Binding a strand edge and a helix on an ACT domain-containing protein

This site on a bacterial ACT domain-containing protein poses a mixed chemical problem. A strand offers backbone hydrogen bonds and a neighboring helix offers nonpolar side chains, but arginines and glutamates surround both, so a charge that suits one neighbor may repel the next.

Target sequence: MKKIQIAGLRQALHLSQIEILSLPGGTRALARVLDPLAESGINLEFVAFHGGPKVSPDLILGVHRNQVVATLGLLKGKTEEGRALEIRCREPAGMISLFPHGNRPAVVGDFLAAFREAEVDIWALGFSLSALSALGEESRIPRVLVALKDFFELAG

Starting binder, 83 residues: NESKPFYFENKEEGEEVLKELEELLKKATPKQKKDIQKVIEKAKEFIKLIADSDGLLGVLFELSIDDDDDSLSLQITLRDVSN

Predicted complex (target, then binder):
Amino acid sequence: MKKIQIAGLRQALHLSQIEILSLPGGTRALARVLDPLAESGINLEFVAFHGGPKVSPDLILGVHRNQVVATLGLLKGKTEEGRALEIRCREPAGMISLFPHGNRPAVVGDFLAAFREAEVDIWALGFSLSALSALGEESRIPRVLVALKDFFELAG
Amino acid sequence: NESKPFYFENKEEGEEVLKELEELLKKATPKQKKDIQKVIEKAKEFIKLIADSDGLLGVLFELSIDDDDDSLSLQITLRDVSN
């Protein structure tokens, strides 16, 4: 079996997934939602945004479980806009990040296949410039790491 | 039953939820006790958040046990309770 060579795999545990559903104001609202988190030093382990020009998007965040209440306090705030946000959290969450993905469909396909082999649901999937990341149930993440070794090989 | 709900929108209701969680803790297995204790500490944090909201926010906790590995998970929903 040919394995895809990658530079690294990273696991983050003890996370909470925070979903902000149907974000009012679309893309313009992203800065208003995220700026208070950045100013307060909330570490976003995961961020994914899915939407289009005609769709109110969902925003998915991953933060350490110890920062959930602080994060929610900042998101809800004292404004009418913050109070109107529909927010749902799931914990405990874990994250797996693979890098680099190289914009290669085969990397994405095999990453997803590892989750399927491990029988672990993906709660959220996200891309950065170099990393492919997924959130899932924390207790299941180690199974995915084992399965990933069937598809990927660390270079070096 | 896939999840067990606990809802509160003020400090008094939150204290009642804490009592319910403490009773659940007494009946729990050793593995579940560790997880339920984390839920109790989380509930205390949300009670403070709710108290600071001047009655504008409510919190729904939904606890479930994973059939596969017996782990406890928590889903939290914040609700705007303004009149």
């Amino acid at each position: 079996m040919k394995k895809i060579q990658i530079a690294g795999l990273r696991q983050a545990l003890h996370l909470s997934q925070i979903e902000i559903l149907s974000l009012p104001g679309g893309t313009r609202a992203l800065a208003r939602v995220l700026d208070p988190l950045a100013e307060s030093g909330i570490n976003l382990e995961f961020v994914a945004f899915h939407g289009g020009p005609k769709v109110s998007p969902d925003l998915i965040l991953g933060v350490h479980r110890n920062q959930v209440v602080a994060t929610l306090g900042l998101l809800k705030g004292k404004t009418e806009e913050g109070r109107a946000l529909e927010i749902r959290c799931r914990e405990p969450a874990g994250m797996i990040s693979l890098f680099p993905h190289g914009n290669r469909p085969a990397v994405v396909g095999d990453f997803l296949a590892a989750f399927r082999e491990a029988e672990v649901d993906i709660w959220a999937l996200g891309f950065s410039l170099s990393a492919l990341s997924a959130l899932g149930e924390e207790s299941r993440i180690p199974r995915v790491l084992v399965a990933l070794k069937d598809f990927f090989e660390l270079a070096g | 039953n896939e999840s067990k709900p606990f809802y509160f929108e003020n400090k008094e209701e939150g204290e009642e939820v804490l009592k319910e969680l403490e009773e659940l803790l007494k009946k729990a297995t050793p593995k579940q006790k560790k997880d339920i204790q984390k839920v109790i500490e989380k509930a205390k944090e949300f009670i403070k958040l709710i108290a600071d909201s001047d009655g504008l926010l409510g919190v729904l906790f939904e606890l479930s046990i994973d059939d596969d590995d017996d782990s406890l998970s928590l889903q939290i929903t914040l609700r705007d309770v303004s009149n």

The binder's third strand pairs with the target's Ile87, Cys89 and Glu91, while its second helix lies against the target's Val69 and Leu72. Nothing here is measured: every structure and outcome comes from a prediction model. Each mutant is compared with the reference, the best design so far, and swaps always name binder residues.

Leu78Lys is expected to hurt badly. Leu78, on the third strand, packs against the target's Leu72 and Lys76 and shares a backbone hydrogen bond with its Ile87. With lysine, the model cannot place the binder reliably. A positive charge is probably unwelcome against a leucine and beside another lysine.

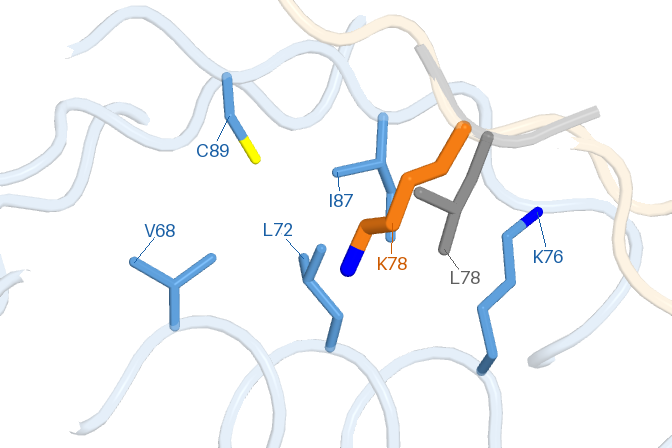
Leu78Lys laid onto the reference pose near target Leu72, Lys76 and Ile87, with the old side chain gray, the new one orange and target residues blue. Each close-up shows one of several predicted models, with close polar atoms joined by dashes; only those that persist from model to model count as bonds in the text.

Asp68Ser is expected to make little difference. The loop aspartate forms salt bridges with the target's Arg140 and Arg143, whereas serine only grazes Arg140. These bridges seem to contribute little, perhaps because water competes for them.

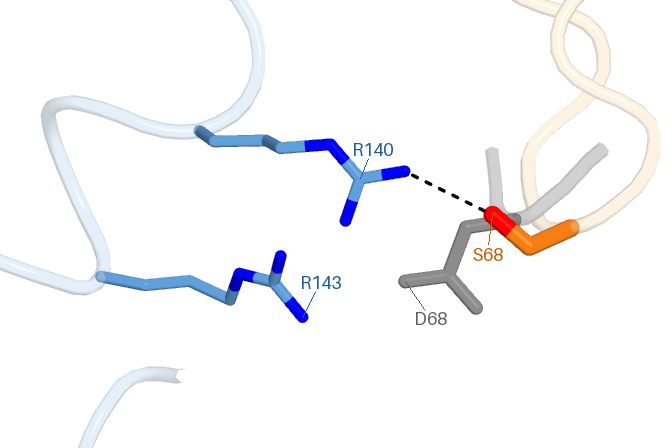
Asp68Ser with target Arg140 and Arg143.

Next door, Asp69Asn also comes out about even. The aspartate's hydrogen bond to the target's Ser139 gives way to a faint contact with Arg140, so this loop position appears not to need its charge.

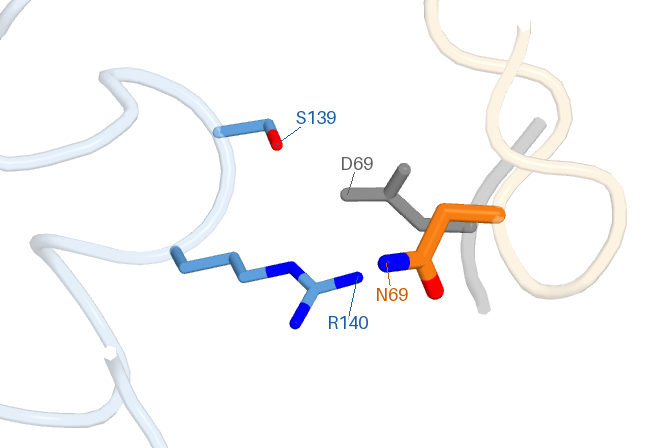
Asp69Asn with target Ser139 and Arg140.

Ser73Thr is expected to help. On the third strand, serine only brushes the target's Glu91 and Pro92, while threonine hydrogen-bonds to its Glu137. Threonine's branched side chain suits strands and may hold the hydroxyl in a better position. This mutant becomes the reference.

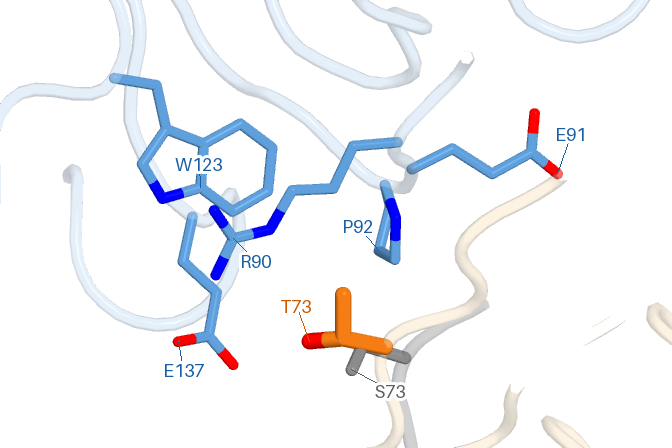
Ser73Thr with target Glu91, Pro92 and Glu137.

Together, Asp66Asn + Thr73Lys are expected to hurt. On the second strand, Asp66 bridges to the target's Arg140 but sits near the like charge of Glu137. Asparagine trades both for hydrogen bonds to target Glu137 and Ser139. Lys73 merely rests against Glu137, and the hydrogen bonds from binder positions 71 and 73 to that glutamate disappear. Those losses may outweigh the relief from repulsion, though neither swap is tested alone.

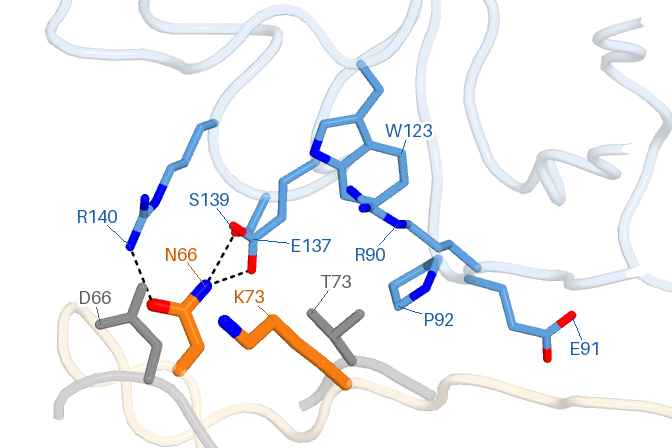
Asp66Asn + Thr73Lys with target Glu137, Ser139 and Arg140.

The model expects Phe46Tyr + Leu74Phe to hurt. Tyr46, on the second helix, still lies against the target's Val69 and Leu72, and Phe74 keeps the strand pairing and packing with its Glu91. Elsewhere, binder Asp69 gains a salt bridge to target Arg140, but Thr73 loses its hydrogen bond and Ile76 its packing on target Cys89. The added bulk may nudge the binder's strand.

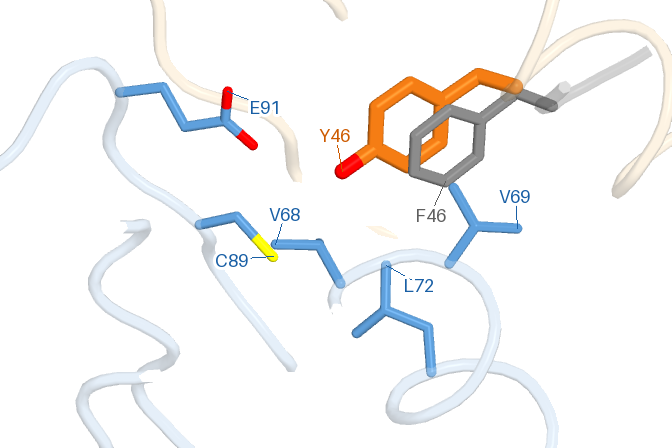
Phe46Tyr with target Val68, Val69 and Leu72.

Asp52Phe + Asp66Arg is likewise expected to hurt. Asp52, on the second helix, has a backbone hydrogen bond with the target's Lys78, while phenylalanine finds no lasting partner. Arg66 now pairs with target Glu137 but crowds the positive Arg140, so reversing the charge just moves the repulsion. Either swap could be responsible.

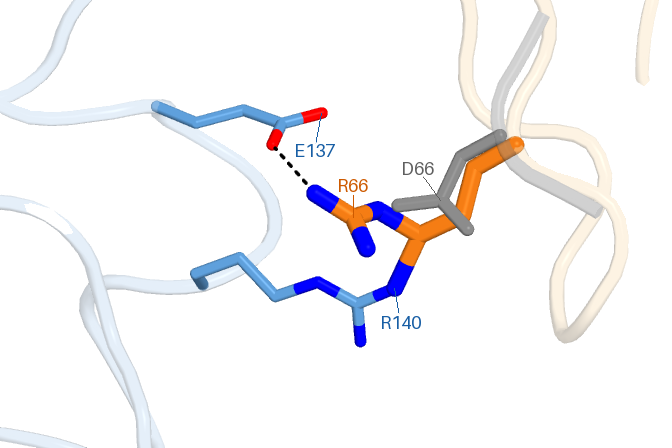
Asp66Arg with target Glu137 and Arg140.

For Lys38Glu + Leu74Ala, the expectation is that the pair hurts. Glu38, on the second helix, removes a like charge near the target's Arg65 but hardly reaches it, and binder Lys42 now sits close to that arginine instead. Ala74 keeps the backbone bond to target Glu91 without leucine's packing. The Thr73 hydrogen bond and Ile76 packing go again, hinting that the strand loses support.

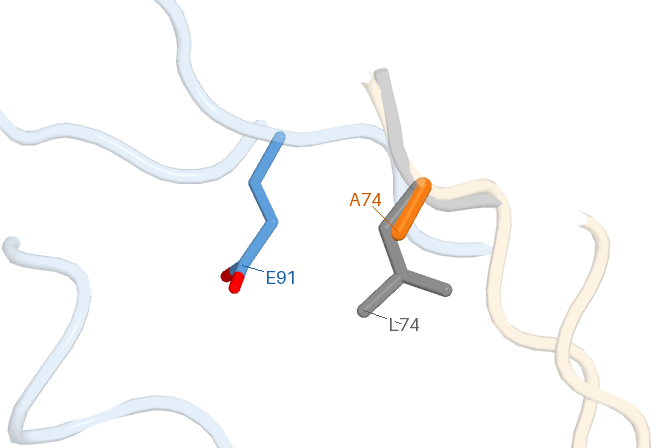
Leu74Ala with target Glu91.

Gln75Glu is expected to leave things much as they are. On the third strand, glutamine skims the target's Arg88, Cys89 and Arg90, and glutamate makes a salt bridge with Arg90. The cost of stripping water from the charges may cancel the attraction.

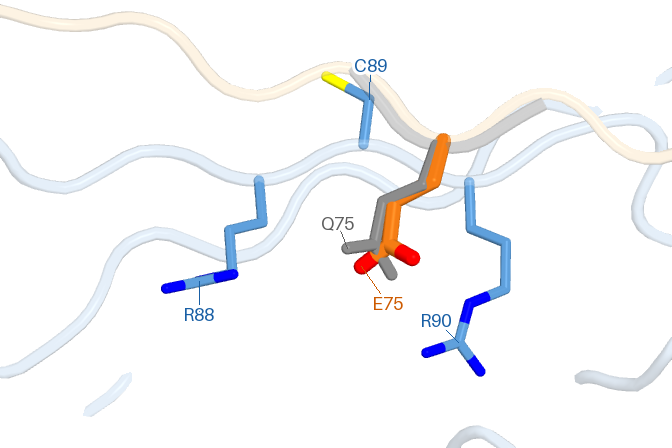
Gln75Glu with target Arg88, Cys89 and Arg90.

Asp52Tyr, on its own, is expected to hurt. The bond to the target's Lys78 is gone, and the ring makes no stable contact in return. Binder Asp69 picks up target Arg140 while Thr73 loses its hydrogen bond, suggesting a small shift across the interface.

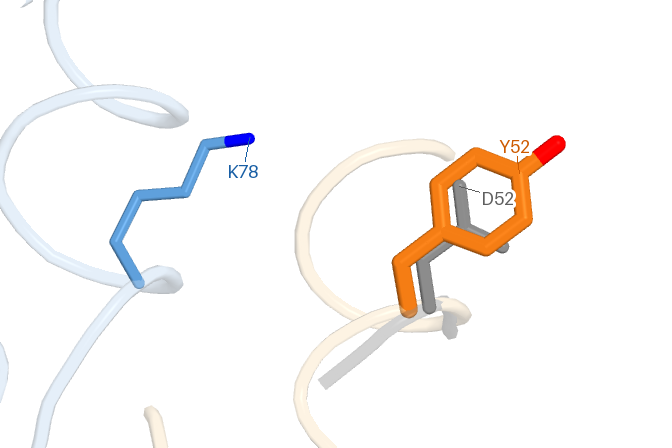
Asp52Tyr with target Lys78.

No real change is expected from Leu78Ile. Isoleucine keeps the packing on the target's Leu72 and Lys76 and the backbone bond to Ile87. Given the lysine result, nonpolar character seems to matter more here than exact shape.

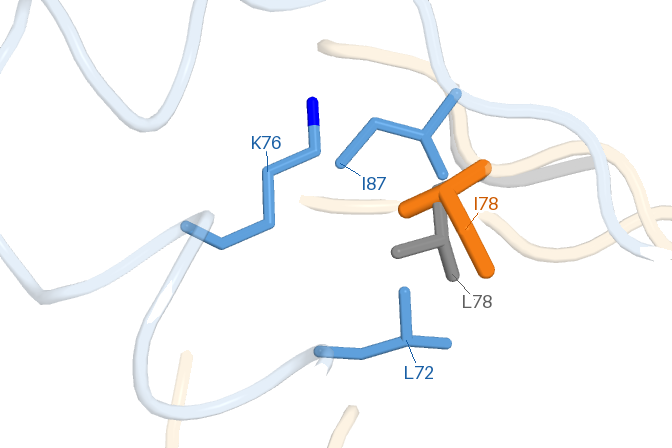
Leu78Ile with target Leu72, Lys76 and Ile87.

Asp52Lys is expected to hurt. It too gives up the bond to the target's Lys78 without finding another partner, and a positive charge may be a poor neighbor for that lysine.

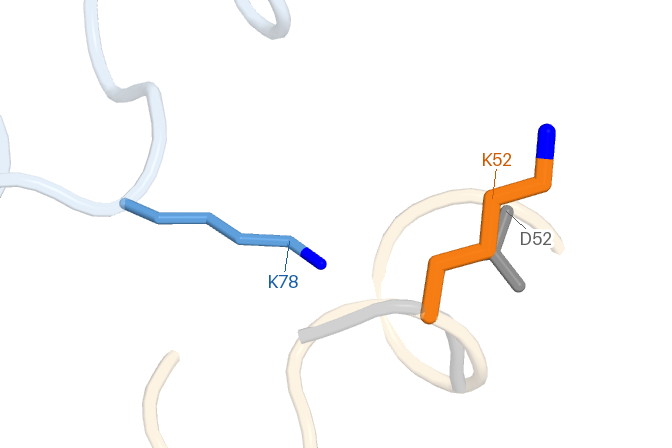
Asp52Lys with target Lys78.

With Asp35Glu + Asp52Glu, the expected effect is roughly neutral. On the second helix, Asp35 has no regular partner, but the longer glutamate bridges to the target's Arg65 and touches Pro92, at the price of approaching its Glu91. Glu52 loses the Lys78 bond, like every other replacement there. Keeping the negative charge may soften that loss, or Glu35 may compensate.

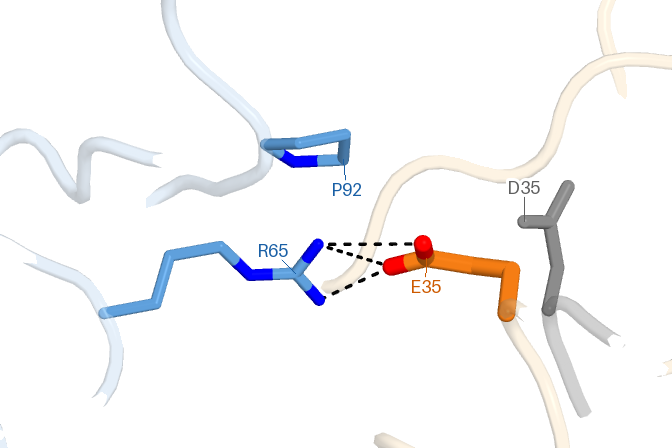
Asp35Glu with target Arg65 and Pro92.

Phe46Ile + Leu56Glu is expected to help. Ile46 keeps the target's Val69 but lets go of Leu72, and Glu56, in a loop, drops leucine's packing on target Arg83. Binder Ile76 and Asp80 also lose packing, so the contacts do not explain the gain. Both swaps enter the reference, which already carries Thr73.

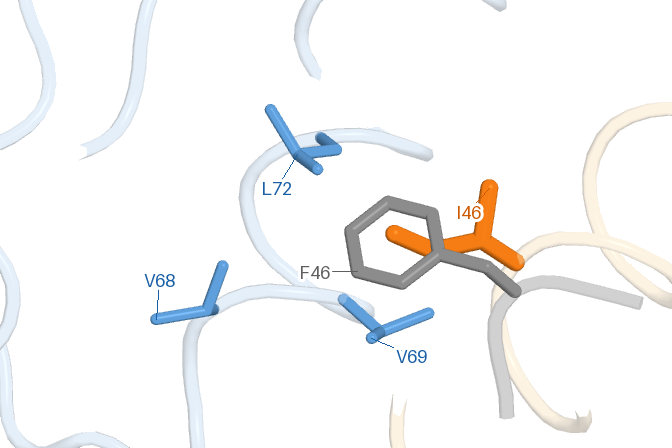
Phe46Ile with target Val68, Val69 and Leu72.

Lys42Arg + Leu78Ile is also expected to help. Like lysine, Arg42 on the second helix hydrogen-bonds to the backbone of the target's Arg65 and bridges to Glu91. It adds packing on target Val68, despite nearing the charge of Arg65. Ile78 touches target Lys76 as well as Leu72, restoring a contact that leucine lacks in this reference. Binder Thr73 and Arg79 gain packing on target Trp123 and Glu86, respectively. The earlier neutral Leu78Ile result points toward arginine's broad tip as the cause, but that test used a different reference. Both swaps are kept.

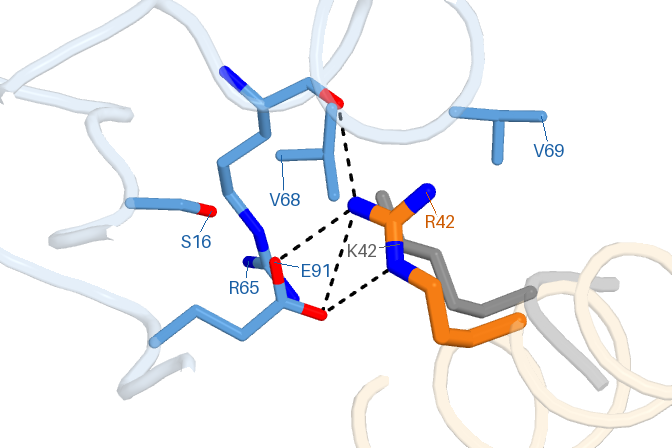
Lys42Arg with target Arg65, Val68 and Glu91.

Arg42Phe + Glu45Leu is expected to hurt severely. In the reference, Arg42 links the target's Arg65 backbone to Glu91, and Glu45 lies against its Val69. The mutant has no dependable modelled placement. Phenylalanine can supply neither of arginine's polar bonds, a plausible cause, though Leu45 may share the blame.

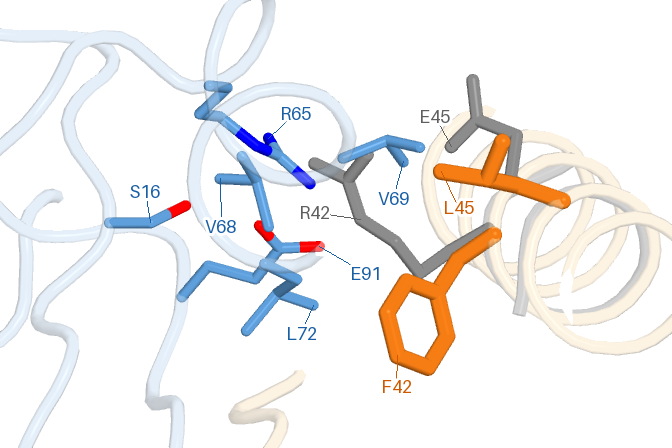
Arg42Phe + Glu45Leu laid onto the reference pose near target Arg65, Val69 and Glu91.

The best design carries Lys42Arg + Phe46Ile + Leu56Glu + Ser73Thr + Leu78Ile. It is predicted to be far better than the start, with a confidently modelled interface.

Final binder: NESKPFYFENKEEGEEVLKELEELLKKATPKQKKDIQKVIERAKEIIKLIADSDGELGVLFELSIDDDDDSLTLQITIRDVSN

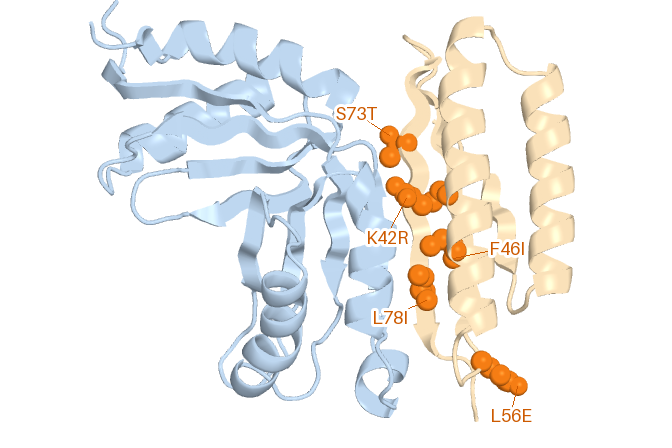
The final complex, with the target pale blue, the binder pale orange and the changed side chains as orange spheres.

For this target, the predictions favor a strand whose positions 74, 76 and 78 pair with the backbone of the target's Glu91, Cys89 and Ile87. They favor leucine or isoleucine at 78 against target Leu72, and threonine at 73 to hydrogen-bond with target Glu137. Leucine remains the choice at 74, although its larger and smaller replacements appear only in double mutants. On the binder's helix, they favor a long, positive hydrogen-bond donor at 42, with arginine in the best design, while Glu45 and Leu49 cover the target's Val69 and Leu72. Ile46 and Glu56 are favored as a pair, and positions 52 and 66 are best left acidic.

The predictions argue against lysine at 78, an aromatic or positive residue at 52, and making 42 and 45 nonpolar together. Salt bridges at 68 or 75 bring little predicted benefit, so charge pairing alone is a weak guide at this site.